# Point mutations in a nanobody directed at a cupin protein

The target was a cupin type-2 domain-containing protein from Actinomycetes.

Target sequence: MLSREIVMDQKLPEPLAVQRVEIRRITIAPGYAAGLHVHNGPVFGSIETGSAVYQVEGEAETVLRPGDVFYEPEGVRVARFDAREDGVTFLGYFLLADGVNAELVIPTT

Starting nanobody, numbered sequentially rather than by an antibody scheme: QVQLQESGGGLVQAGGSLRLSCAASGNIYRLIFMGWYRQAPGKEREFVAAISYYGSTNYADSVKGRFTISRDNAKNTVYLQMNSLKPEDTAVYYCASGGLRYWGQGTQVTVSS

Co-folded model of the target and the binder:
């Protein structure tokens, strides 16, 4: 039996000319708080193990668990991506134009 | 919304140097990556160099060792120092940001033999 389910259908706020996709496996230690950050491109991800608190600044928190997918918008202040007691390991998918590398900025508020 | 303004282009003899500038304004979260691209007549636009907000750089192989990209975040300005110029470097040079959504109007660089 083959079963298919849409887990996410995310419209980007602006078109992006994607020529590269970089996938990173990222591990965050238990209790580590990544803090406020901003990405230079959209990031999609999937939780492999552990859990994290995810929050866009000004929006409600959610808890991400294994099998959950998430989206960090380009140019948006992400307030939290904080590993919980078990830590978190996830794949991050970075959608990039030619010549562009994935980068983040930590705002000074 | 971002505005980009290039300057510093011109005519130079082979072996010479030029320094390009790109002044940027607008949404700072669209200025994390900034880069230089160039287009010669009859050719597709190609990547030259890029720099992140924290100064990490990337260069096309054809310009490594000759061109240096840098930025001044206080002025929101990116620079391209072009040394040992060759006739093959002749092109319109464009500054770009925001995942290549925002482009300057370009500055002409002409390298004579």
């Amino acid at each position: 039996m083959l079963s298919r389910e849409i887990v996410m259908d995310q419209k980007l706020p602006e078109p992006l000319a994607v020529q590269r996709v970089e996938i990173r496996r990222i591990t965050i230690a238990p209790g580590y708080a990544a803090g406020l950050h901003v990405h230079n491109g959209p990031v999609f991800g999937s939780i492999e193990t552990g859990s994290a608190v995810y929050q866009v600044e000004g929006e409600a928190e959610t808890v991400l668990r294994p099998g959950d997918v998430f989206y960090e918008p380009e140019g948006v202040r992400v307030a939290r991506f904080d590993a919980r007691e078990d830590g978190v390991t996830f794949l991050g998918y970075f959608l990039l134009a030619d010549g562009v590398n994935a980068e983040l900025v930590i705002p000074t508020t | 919304q971002v505005q980009l303004q290039e300057s510093g282009g011109g005519l130079v003899q082979a072996g010479g140097s030029l320094r390009l500038s790109c002044a940027a304004s607008g949404n700072i979260y669209r200025l994390i990556f900034m880069g230089w691209y160039r287009q010669a007549p009859g050719k597709e636009r190609e990547f030259v160099a890029a720099i992140s907000y924290y100064g990490s750089t990337n260069y096309a192989d054809s310009v490594k060792g000759r061109f240096t990209i840098s930025r001044d975040n206080a002025k929101n300005t990116v620079y391209l120092q072009m040394n040992s110029l060759k006739p093959e470097d002749t092109a319109v040079y464009y500054c770009a940001s925001g995942g290549l959504r925002y482009w300057g109007q370009g500055t002409q660089v002409t390298v004579s033999s």

All structures and changes in binding described here were predicted by computation, and none was measured.

## 1. Tyr102Gln

When Tyr102Gln was introduced, the predicted complex was much weaker. Tyr102, in the binder's CDR3, had only grazed target Glu14, yet the glutamine variant could not be placed reliably on the target. So marginal a contact did not explain the size of the loss, and the starting design remained the parent.

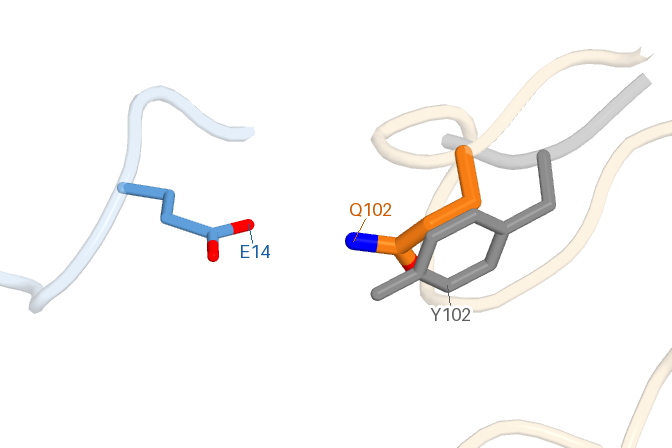
Tyr102Gln beside target Glu14, with the old side chain in gray, the new one in orange and the target in blue. Here and below, any dashes link polar atoms that lie close in one sampled model; only those that persist from model to model count as bonds in the text.

## 2. Arg30Leu

For predicted binding, Arg30Leu was detrimental. Arg30 in CDR1 had formed salt bridges with target Glu14 and Glu74, whereas the variant had no well-defined binding mode. Leucine presumably offered too little in exchange for those charge pairs, and the mutation was dropped.

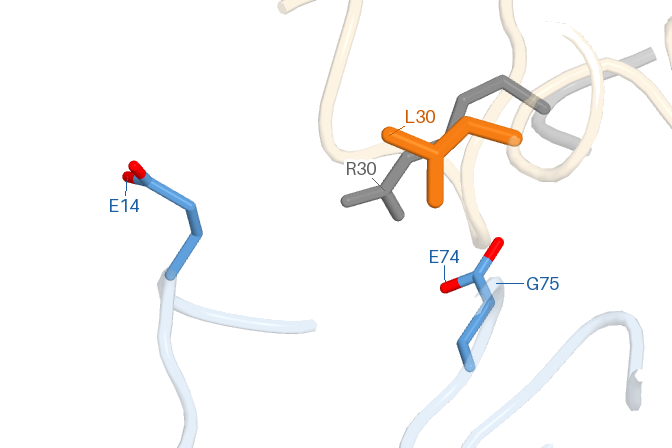
Arg30Leu with target Glu14, Glu74 and Gly75.

## 3. Tyr29Phe

Swapping in Tyr29Phe left the nanobody a far weaker predicted binder. Tyr29 in CDR1 had rested against target Val38, Gly75, Arg77 and Pro107, and had hydrogen-bonded to Arg77. With phenylalanine, the binder's placement became uncertain. Because the mutation preserved the ring and removed only the hydroxyl, that polar group appeared to be an important anchor. Tyrosine was retained.

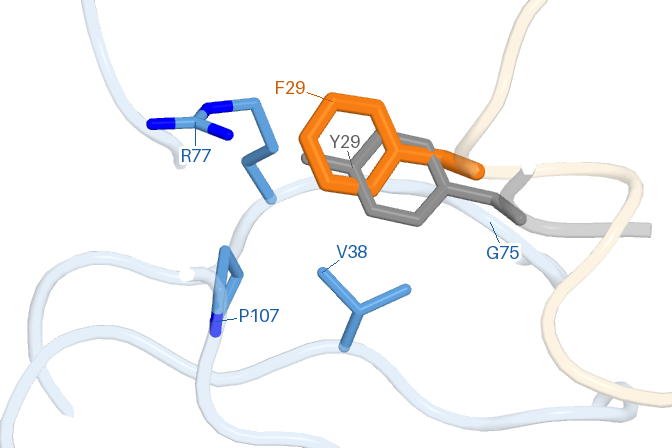
Tyr29Phe among target Val38, Gly75, Arg77 and Pro107.

## 4. Phe33Val

Phe33Val amounted to a large upgrade in modelled binding. Phe33 in CDR1 had packed against target Val100, while valine reached both Val100 and Glu103. Nearby, binder Tyr29 gained a contact with target Val105, and binder Ile32 lost its contact with target Glu103. The compact side chain may have let CDR1 settle more closely against the target than a bulky ring allowed. This variant became the parent.

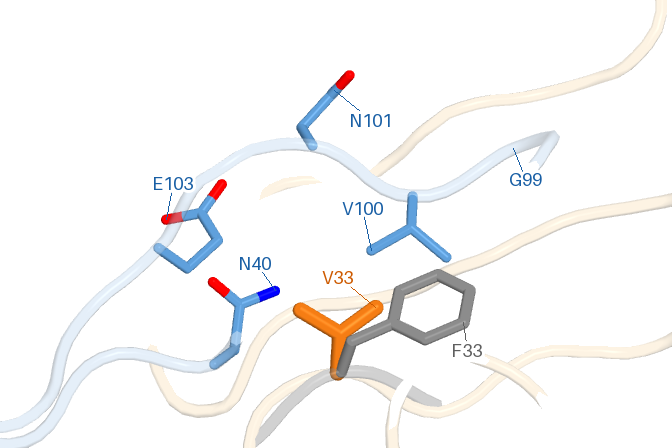
Phe33Val with target Asn40, Gly99, Val100, Asn101 and Glu103.

## 5. Gly98Pro

Set against the parent, the Gly98Pro variant was markedly inferior in predicted binding. Gly98 in CDR3 had made only glancing contact with target Glu74, and no dependable arrangement emerged with proline. Glycine permits backbone angles that other residues disfavor and takes up little room, so the mutation may have distorted or crowded the loop. It was not kept.

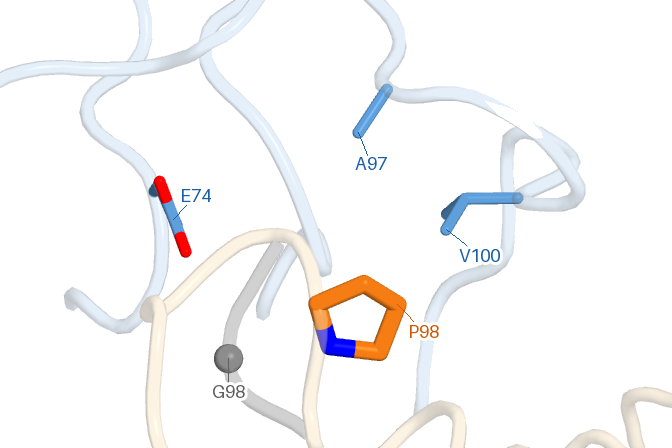
Gly98Pro, overlaid on the parent's pose, near target Glu74, Ala97 and Val100.

## 6. Ile32Val

The computed outcome of Ile32Val for target engagement was a large loss. Ile32 in CDR1 had lain against target Val38, Asn40 and Val105, but the valine variant could not be positioned with confidence. Valine is similarly branched and one carbon smaller, which suggested that this patch needed the full reach of isoleucine. The parent was unchanged.

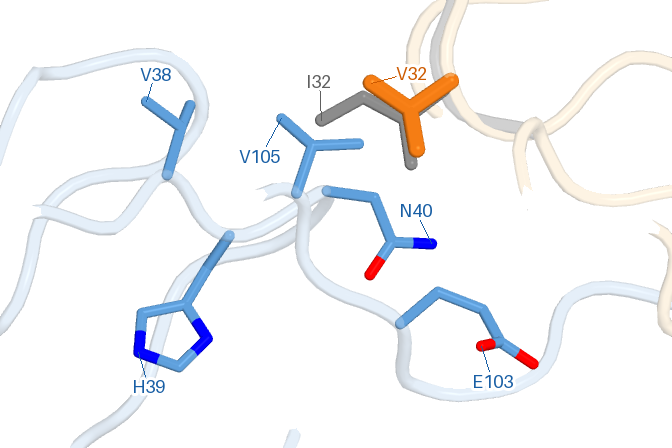
Ile32Val, overlaid on the parent's pose, with target Val38, His39, Asn40, Glu103 and Val105.

## 7. Arg101Asn

With Arg101Asn in place, the modelled complex was far weaker. Arg101 in CDR3 had packed against target Glu14 and Leu16, formed salt bridges with Glu14 and Glu74, and hydrogen-bonded to the backbone of Pro15. The variant lacked a credible bound orientation, probably because short, neutral asparagine could neither span this site nor complement its negative charge. Arginine stayed.

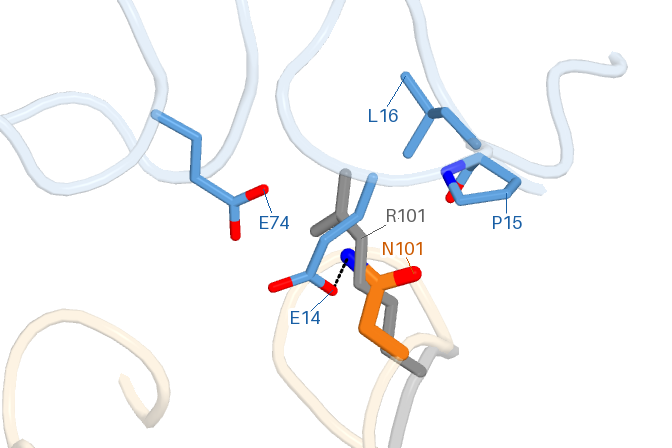
Arg101Asn with target Glu14, Pro15, Leu16 and Glu74.

## 8. Arg30Phe

Arg30Phe was predicted to be beneficial for binding. The salt bridges from this CDR1 position to target Glu14 and Glu74 gave way to packing of the ring against Glu74, and binder Arg101 lost its hydrogen bond to the backbone of target Pro15. A positive charge was therefore dispensable at position 30. Since leucine had fared poorly in round 2, the broad, flat ring seemed to supply something that hydrophobicity alone did not. Arg30Phe/Phe33Val became the parent.

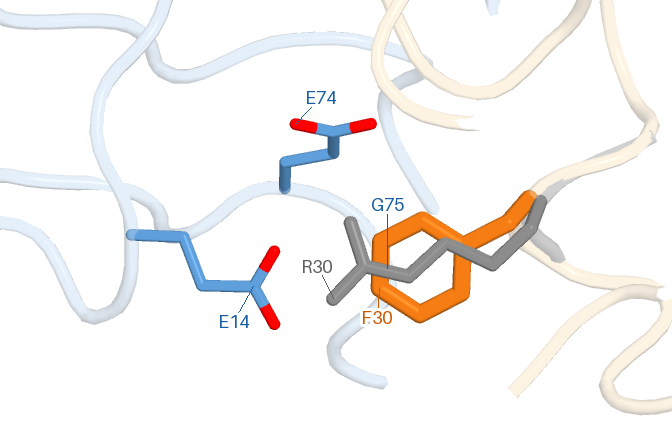
Arg30Phe with target Glu14, Glu74 and Gly75.

## 9. Tyr54Phe

Tyr54Phe made the nanobody a much poorer binder in the prediction. Tyr54 in CDR2 had leaned on target Val105 and hydrogen-bonded to the backbone of Ile106, whereas the variant's position on the target was unresolved. As in round 3, the missing hydroxyl was the likely cause, because phenylalanine has no equivalent hydrogen-bonding group. The mutation was discarded.

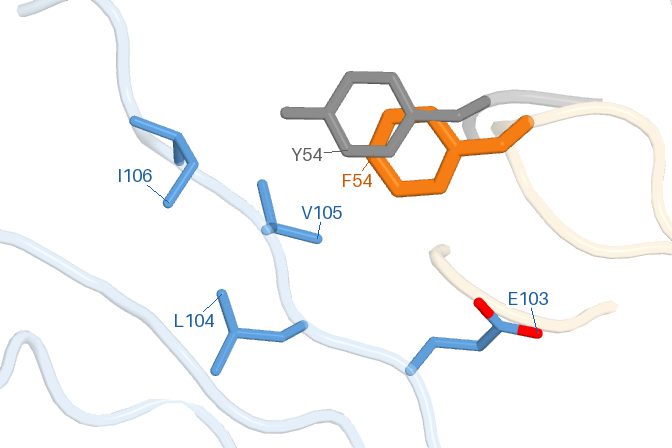
Tyr54Phe alongside target Glu103, Leu104, Val105 and Ile106.

## 10. Ser56Pro

Ser56Pro represented a downgrade in computed binding. Ser56 in CDR2 had just brushed target Glu103, and proline made no persistent contact with the target. The contacts explained little, although proline's rigid ring and lack of a backbone NH could have disturbed the CDR2 turn. Serine was kept.

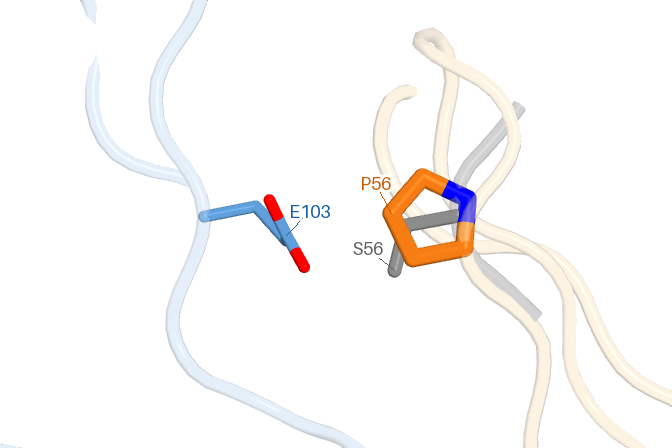
Ser56Pro near target Glu103.

## 11. Val33Tyr

Compared with the parent, the Val33Tyr variant showed inferior predicted binding. In this parent, Val33 of CDR1 contacted target Asn40, Val100 and Glu103. Tyrosine kept Asn40 and Val100 but exchanged Glu103 for packing and a hydrogen bond with target Asn101. Binder Leu100 gained contact with target Val100, while binder Asn58 lost its hydrogen bond to the backbone of target Gly99.

Together with round 4, this suggested that an aromatic ring was too bulky for the best fit here, even when it brought a new hydrogen bond. Valine was retained.

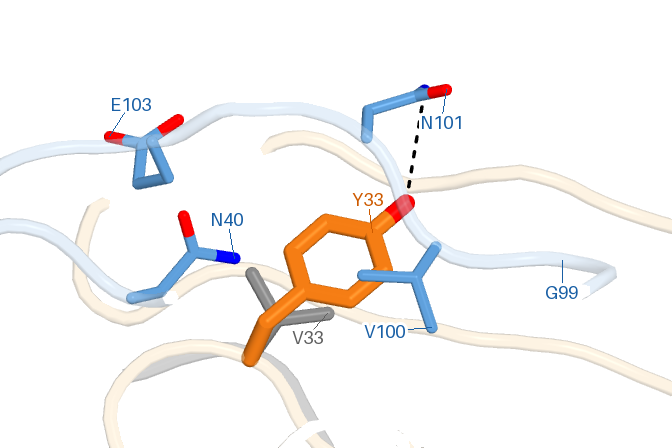
Val33Tyr with target Asn40, Gly99, Val100, Asn101 and Glu103.

## 12. Phe30Leu

The result of Phe30Leu was a substantial loss of predicted engagement. Leucine at this CDR1 position still touched target Glu74, as phenylalanine had, but neighboring binder Tyr29 no longer reached target Val105. The ring may thus have helped to seat the surrounding loop. Leucine had now fallen short of both arginine and phenylalanine, and Phe30 remained.

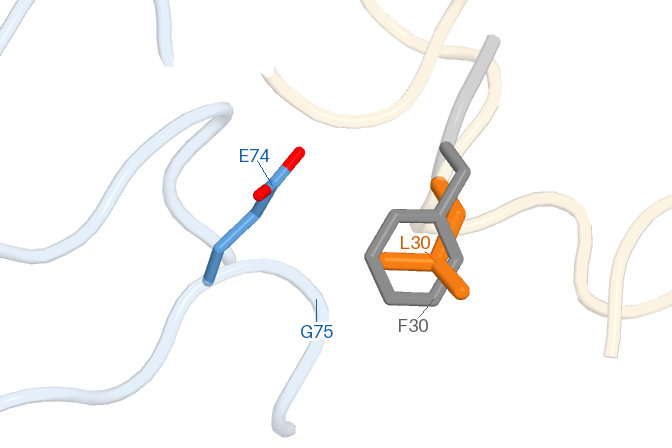
Phe30Leu beside target Glu74 and Gly75.

## 13. Ser52Thr

Once Ser52Thr was introduced, the computed complex was considerably weaker. Ser52 in CDR2 had sat against target Glu103, and the threonine variant yielded no trustworthy placement. Threonine retains the hydroxyl but adds a methyl branch close to the backbone, so crowding was a plausible explanation. The mutation was not carried forward.

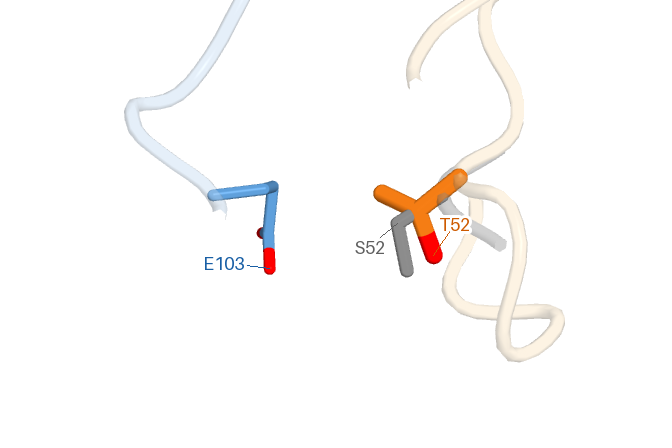
Ser52Thr next to target Glu103.

## 14. Ser52Gly

For modelled binding, Ser52Gly was beneficial. Glycine kept only a faint contact with target Glu103, against which serine had packed, but binder Ser56 now formed a hydrogen bond with that glutamate. Removing the side chain may have given CDR2 the room or flexibility to make this bond, consistent with the penalty for the larger threonine. Arg30Phe/Phe33Val/Ser52Gly became the parent.

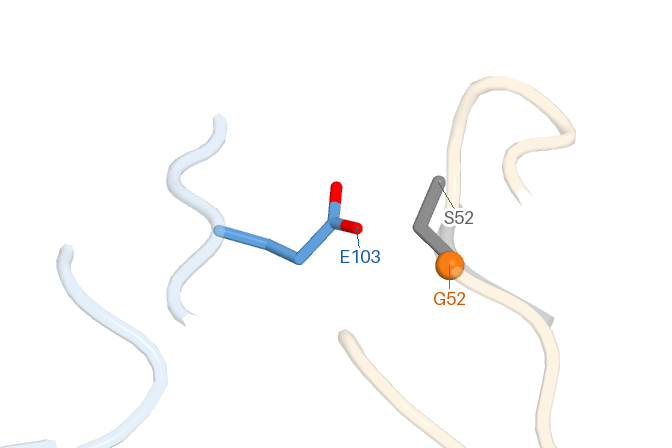
Ser52Gly next to target Glu103.

## 15. Gly98Asp

Swapping in Gly98Asp gave a nanobody expected to bind far more weakly. Gly98 in CDR3 had scarcely met target Glu74, and with aspartate the binding geometry was indeterminate. Repulsion between the carboxylates may have contributed, but uncharged proline had also been very costly, pointing to a need for glycine's small size or backbone freedom. Glycine was preserved.

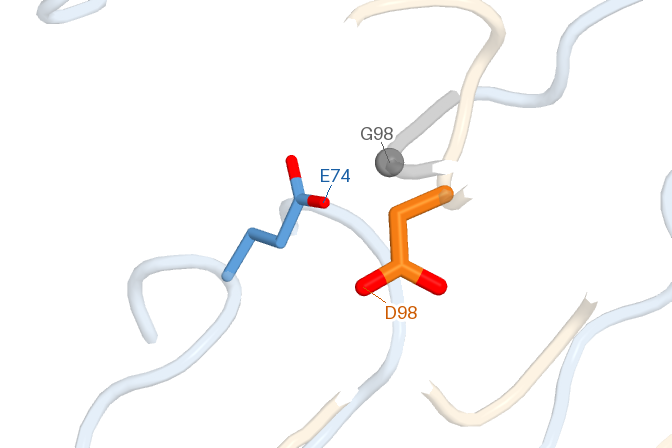
Gly98Asp, overlaid on the parent's pose, near target Glu74.

## 16. Leu100Gly

Leu100Gly was a major downgrade in predicted binding. Leu100 in CDR3 had packed against target Ala97, whereas glycine held no consistent contact with the target. The loss of that hydrophobic packing, perhaps with added loop mobility, probably accounted for the decline. The mutation was rejected.

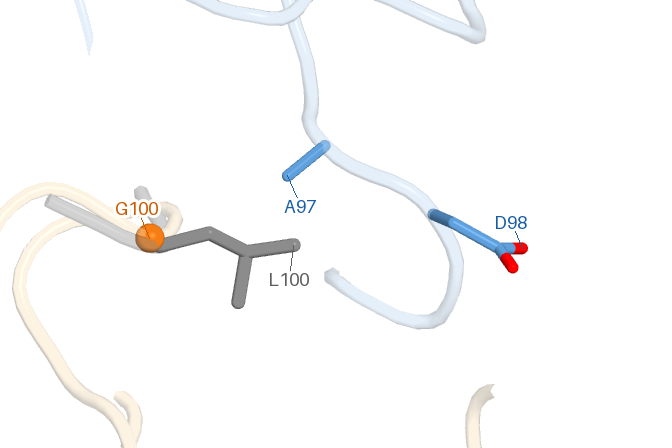
Leu100Gly with target Ala97 and Asp98.

## Final design

The best design was Arg30Phe/Phe33Val/Ser52Gly. It was predicted to bind far better than the starting nanobody, and its interface was modelled with confidence.

Final sequence: QVQLQESGGGLVQAGGSLRLSCAASGNIYFLIVMGWYRQAPGKEREFVAAIGYYGSTNYADSVKGRFTISRDNAKNTVYLQMNSLKPEDTAVYYCASGGLRYWGQGTQVTVSS

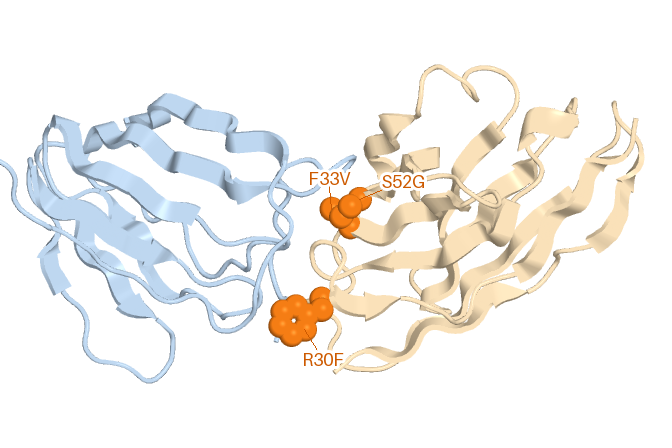
The whole final complex, with the target in pale blue, the binder in pale orange and the side chains changed by Arg30Phe/Phe33Val/Ser52Gly as orange spheres.

## What the predictions favored against this target

The modelled site consisted of target loops, engaged by all three CDRs. Around target Val105, the predictions favored hydrophobic packing supported by hydrogen bonds: tyrosine at binder position 29 to reach target Arg77, tyrosine at binder position 54 to reach the backbone of target Ile106, and isoleucine at binder position 32. At the acidic patch of target Glu14 and Glu74, they favored the long, positively charged binder Arg101, with an aromatic ring at binder position 30. Binder Leu100 supplied a hydrophobic side chain for target Ala97.

Elsewhere in the binder, small residues were preferred: valine at position 33 and glycine at positions 52 and 98, with Ser56 available to hydrogen-bond to target Glu103. Binder Tyr53 also lay against target Val105, and binder Tyr37, Phe47 and Asn58 engaged the loop bearing target Asp98 and Gly99, but these positions were not varied and their preferences remained unknown.

The predictions argued against removing the hydroxyls of binder Tyr29 or Tyr54, or shortening its Ile32, Leu100 or Arg101. They also disfavored leucine at binder position 30, aromatic bulk at 33, threonine at 52, proline at 56, and proline or aspartate at 98. Neither chemical similarity nor slight contact made a mutation safe: changes as small as a hydroxyl or methyl group caused large predicted losses, as did replacing binder Gly98 or Tyr102, which hardly reached the target.